The target was methylated-DNA--[protein]-cysteine S-methyltransferase, a bacterial protein that repairs alkylated DNA. The site comprised two helices and their adjoining loops, where lysines and arginines surrounded a small nonpolar patch.

Target sequence: MILNFVERYLFSSKWLSLEVVWSGGRAVRINLNPKKGNHASNPPEEVSSFFKQLESYLEGNRVNFKLPLDFSKASGFGIKVLEVLGRTDCGETLSYAELAERAGYPKAARAVGRIMAKNPFPIVIPCHRVIGKKGGLAGFAGGIELKKRLLEHESGMTKRL

Starting minibinder, 63 residues: SDDELDRALEEAYSVYMKSADAEEIAERAKLVKAISPEDLEDFLESVGEKNPELAEKIRKLMQ

Backbone model:
Amino acid sequence: MILNFVERYLFSSKWLSLEVVWSGGRAVRINLNPKKGNHASNPPEEVSSFFKQLESYLEGNRVNFKLPLDFSKASGFGIKVLEVLGRTDCGETLSYAELAERAGYPKAARAVGRIMAKNPFPIVIPCHRVIGKKGGLAGFAGGIELKKRLLEHESGMTKRL
Amino acid sequence: SDDELDRALEEAYSVYMKSADAEEIAERAKLVKAISPEDLEDFLESVGEKNPELAEKIRKLMQ
């Protein structure tokens, strides 16, 4: 197997920080709150465009993130769950059971929860929108406070009319 | 481990996506049974919501 060259590109703002791990013309992972260092300059156009979309999102605009994602390590089950979640809108929330049902796997909330805990592309695949029935926020890679912040931010977008 | 269970669950649900062969599904779900009988039960209930006969055949094969 030939190893692809891997680059890490940083996005920083007042309350959202992430890195795009880039290889072979696709994002292979997004890490929230990355450690400092090891970030390249001059991201490719796809990553630069995504970072401009993140700036627009942080300004309160609805954005359809267009970042090429590498799903080669995901199972068919995992891809289905992530695709359904990726089609949700800002301001929408759903339970693990609702996501399981929409993905075509009724009664599979526990298995879906495991997929969500390992989401390789937070923000672009909006796992922060999945909440427990009593408002539980555990299982988000960026932590409870960032999850709350993202949900509040997106709720503000739905009020703009 | 959680990684082993995650892989086992993903295989079981993925093979069910592709196949209605109870023997094939039962074979691929064996590791789920060994690690987490509770998660196997969730899987069988999920199958049974759409195909109760298939779920019952799988249950019998895995007894």

Helix 1 of the binder lay across target F77, Y105 and A111 and extended to R114 and K118, while helix 3 followed the target stretch from G104 to R110. All structures and effects on binding came from computation rather than experiment. Each mutation was made in the binder and judged against the current lead, the best design up to that point.

Trial 1 changed M to D at position 17, where the methionine had rested against target G76 and Y105. The mutation was predicted to be helpful and was carried forward. D17 formed a salt bridge with target K80 and a hydrogen bond to Y105 while staying against that residue, suggesting that a carboxylate suited this polar edge better than a nonpolar chain.

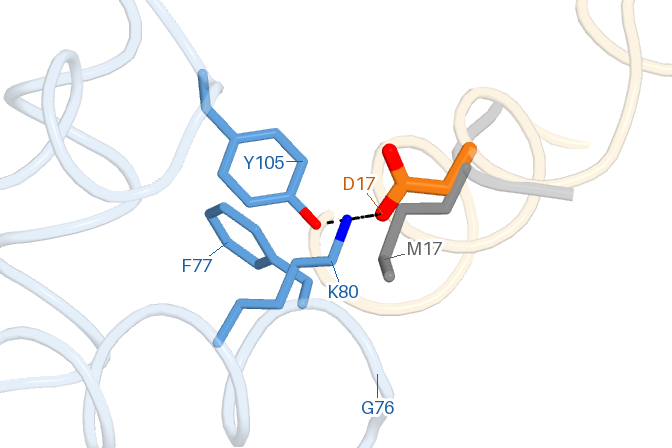
M to D at position 17 beside target G76, F77, K80 and Y105, with the old side chain gray, the new one orange and target residues blue. Each close-up shows one of several predicted models, with close polar atoms joined by dashes; a bond that most other predictions lack is treated as absent in the text.

In trial 2, D to G at position 6 replaced a residue that had formed salt bridges with target R114 and K118. This was predicted to be harmful, and D6 stayed. Glycine only grazed R114. The lost charge pairing was the likely cause, and glycine may also have loosened the helix.

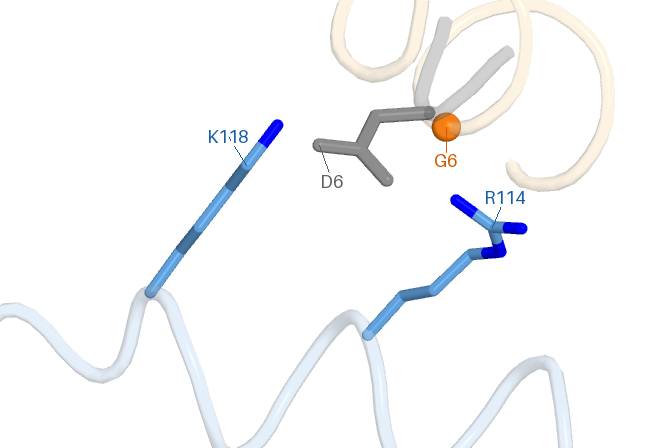
D to G at position 6, with target R114 and K118.

Trial 3 introduced D to E at position 42, whose aspartate had paired with target R110. Predicted to be helpful, the mutation became part of the current lead. E42 gave up that salt bridge, lay along target K107, A108 and R110, and hydrogen-bonded to the backbone of R110 and A111. These last residues sit at the start of a helix, where exposed backbone NH groups favor a negative charge, and the extra methylene probably brought the carboxylate within reach.

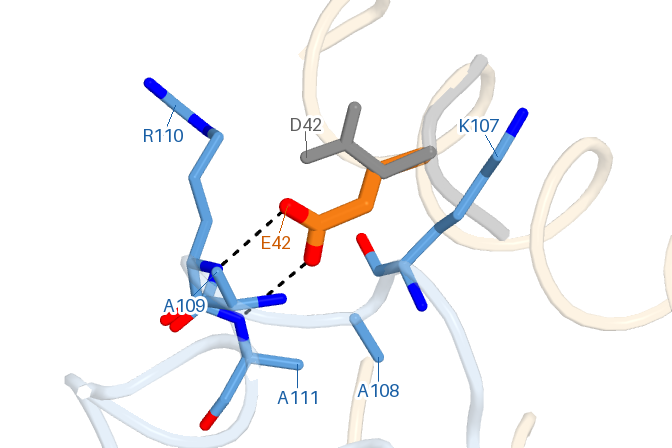
D to E at position 42, with target K107 through A111.

Trial 4 made E to Q at position 42, altering the glutamate held by the backbone of target R110 and A111. The mutation was predicted to be very harmful and was dropped. Q42 kept the same contacts and added a hydrogen bond to the backbone of target K107, so the contacts did not explain the result. Loss of the negative charge beside a basic helix end may have been responsible.

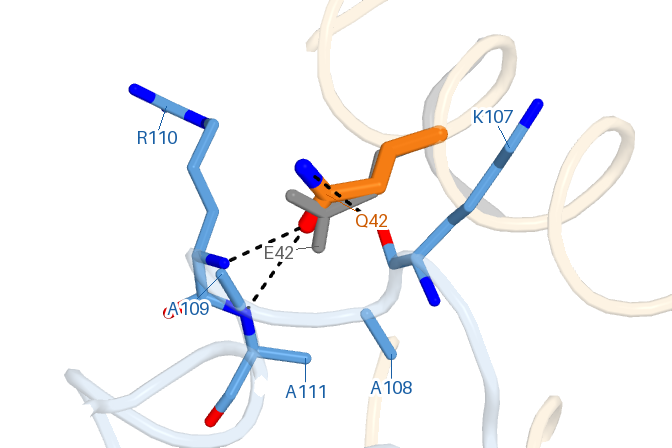
E to Q at position 42, with target K107 through A111.

In trial 5, the mutation was S to D at position 14, where serine had hydrogen-bonded to the backbone of target F77. It was predicted to be helpful and was retained. D14 bonded to the backbone of both G76 and F77, which begin another target helix, and plausibly served as a charged cap for it.

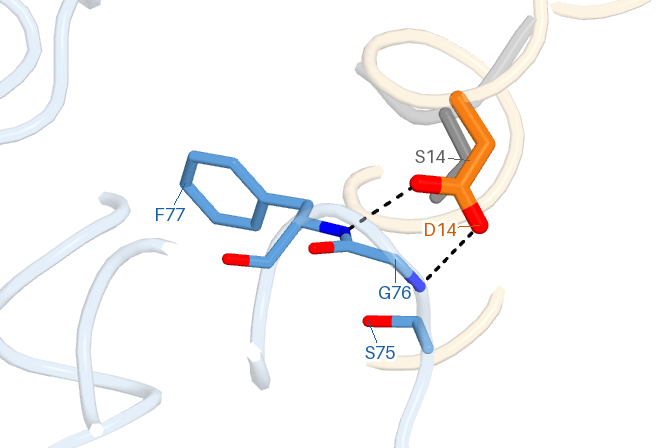
S to D at position 14, with target S75, G76 and F77.

Binder E38 had formed a salt bridge with target R110, and trial 6 changed E to R at position 38. The charge reversal was predicted to be harmless but brought no gain, so the current lead stood. R38 lay against R110 despite their like charges, suggesting that the original pairing contributed little.

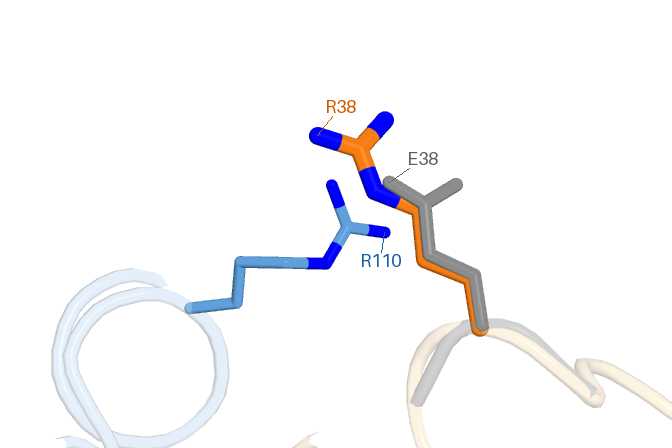
E to R at position 38, with target R110.

Trial 7 tested E to D at position 49, where glutamate had leaned on target P106 and K107 and formed a salt bridge with the lysine. The prediction was neutral, and E49 remained. The shorter acid preserved all of these interactions, which probably explained the tolerance.

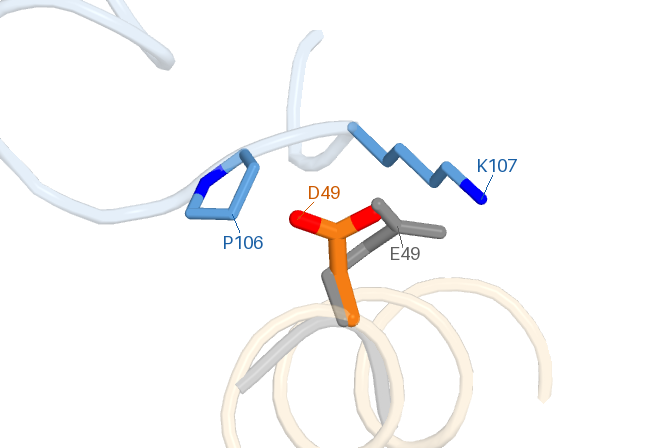
E to D at position 49, with target P106 and K107.

The same partner of target P106 and K107 was replaced in trial 8, by E to S at position 49. This too was predicted to be harmless and was not adopted. Serine retained contact only with P106, implying that the salt bridge to K107 was dispensable.

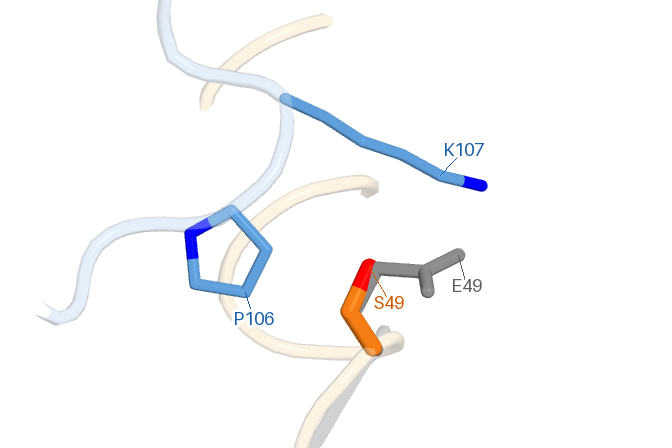
E to S at position 49, with target P106 and K107.

Trial 9 made E to A at position 42, where glutamate had lain along target K107, A108 and R110 and bonded to the helix backbone. It was predicted to be harmful, and E42 was kept. Alanine scarcely reached K107, presumably costing both the close fit and the hydrogen bonds, although the contacts did not reveal why it fared less badly than glutamine.

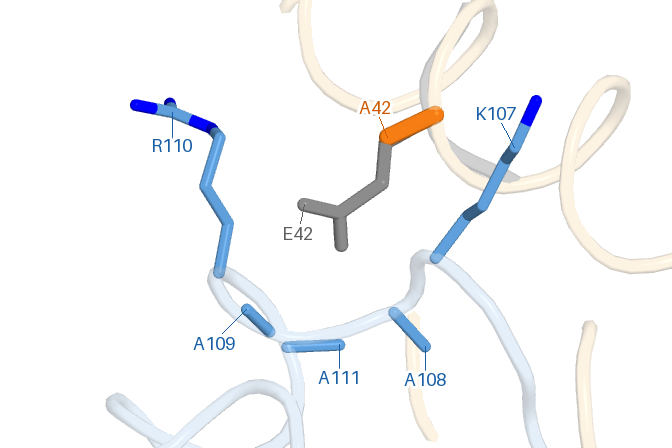
E to A at position 42, with target K107 through A111.

In trial 10, E to R at position 42 again changed the residue bonded to the backbone of target R110 and A111. Predicted to be strongly harmful, it was set aside. R42 merely brushed target K107, while binder D2, L5 and D6 lost contacts with target R114 and gained others with R110. A long cation was probably repelled by this basic patch, disturbing the wider interface.

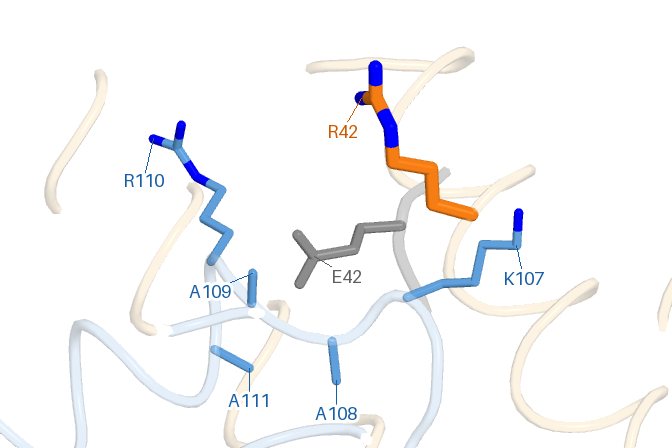
E to R at position 42, with target K107 through A111.

Trial 11 changed Y to L at position 13, whose ring had nestled among target F77, Y105, A108 and A111. The effect was predicted to be very harmful, so the tyrosine stayed. Leucine still met F77 and Y105 but missed the alanines, and was apparently too small to fill the nonpolar patch.

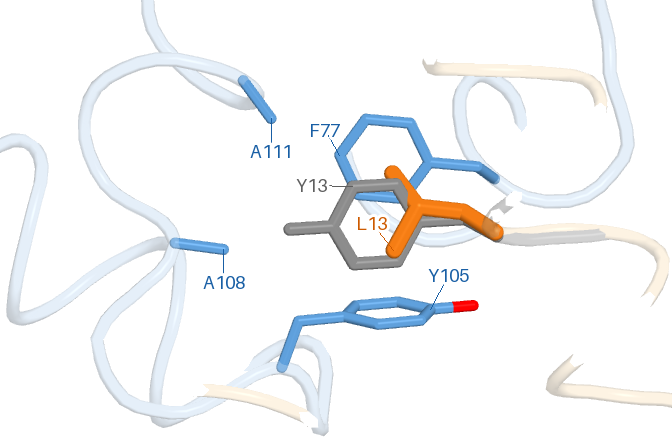
Y to L at position 13, with target F77, Y105, A108 and A111.

Trial 12 introduced E to D at position 42, restoring the starting residue where glutamate had engaged the backbone of target R110 and A111. The reversion was predicted to be harmful and was not kept. D42 regained its salt bridge with R110 but lost the backbone bonds, and binder E10 lost its hydrogen bond to target S75. In agreement with trial 3, charge seemed insufficient without reach.

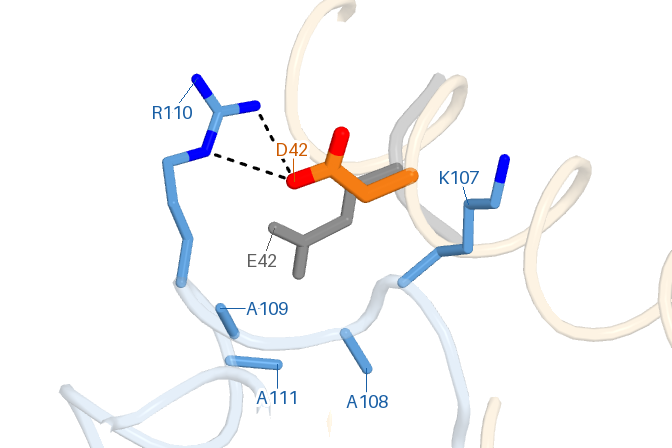
E to D at position 42, with target K107 through A111.

Binder L5 had rested on target R114, and trial 13 made L to Y at position 5. This was predicted to be harmful, leaving the current lead unchanged. Y5 still touched R114, but other contacts were reshuffled: binder D39 gained a salt bridge with target R114 and binder E10 met target F77, while binder D2, D6 and E38 each lost an interaction. The bulkier ring may have shifted how the binder sat.

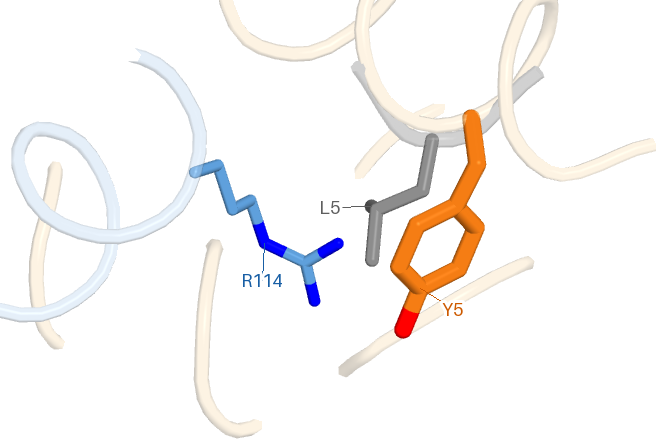
L to Y at position 5, with target R114.

Trial 14 tested E to S at position 42, replacing the side chain that had spanned target K107, A108, R110 and A111. The mutation was predicted to be severely harmful and was discarded. Serine made only glancing contact with K107 and R110, probably lacking both the length and the charge for this site. Why it fared worse than alanine was unclear from the contacts.

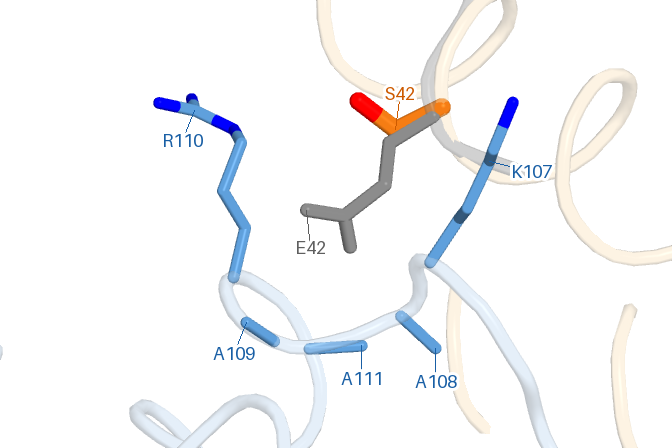
E to S at position 42, with target K107 through A111.

In trial 15, D to E at position 39 lengthened an acid that had formed a salt bridge with target R110. It was predicted to be harmful, and D39 remained. E39 lost the bridge and only skimmed target R110, A111 and R114, so here the extra methylene seemed to carry the carboxylate out of place.

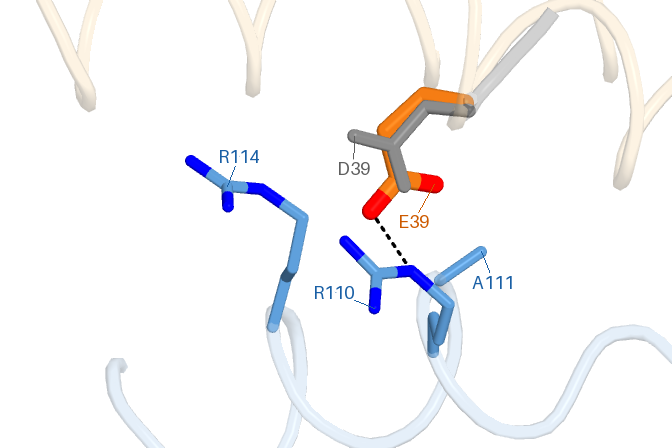
D to E at position 39, with target R110, A111 and R114.

Trial 16 changed D to Q at position 3, where aspartate had paired with target K118. The mutation was predicted to be harmless and did not displace the current lead. Q3 made no lasting contact with the target, a loss perhaps tolerated because binder D6 still paired with K118.

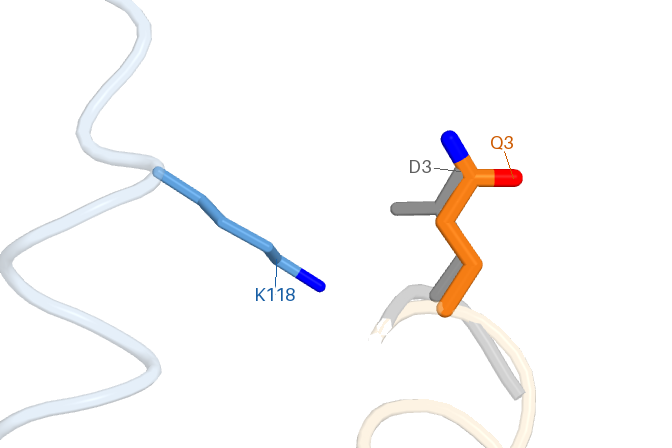
D to Q at position 3, with target K118.

The best design overall came from trial 5 and combined M to D at position 17, D to E at position 42 and S to D at position 14. Together these were predicted to be very helpful relative to the start, and the interface was modelled with confidence.

Final sequence: SDDELDRALEEAYDVYDKSADAEEIAERAKLVKAISPEDLEEFLESVGEKNPELAEKIRKLMQ

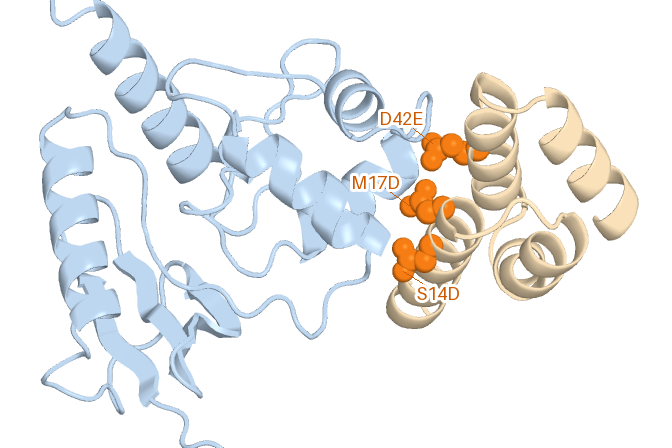
The whole final complex, with the target pale blue, the binder pale orange and the side chains that differ from the start as orange spheres.

Overall, the predictions favored precisely placed acids around a large aromatic residue, with binder Y13 covering the target's nonpolar patch. At binder position 42, glutamate outperformed every alternative tried, apparently because it alone delivered a negative charge to the backbone of target R110 and A111. Aspartate was favored at binder position 14 for the backbone of target G76 and F77, at 17 for K80 and Y105, at 6 for R114 and K118, and at 39 for R110. Salt bridges were not all equally important, since binder positions 3, 38 and 49 tolerated losing theirs. The predictions argued against replacing the binder's E42, shrinking Y13 to leucine, removing the D6 side chain, lengthening D39 or enlarging L5 to tyrosine.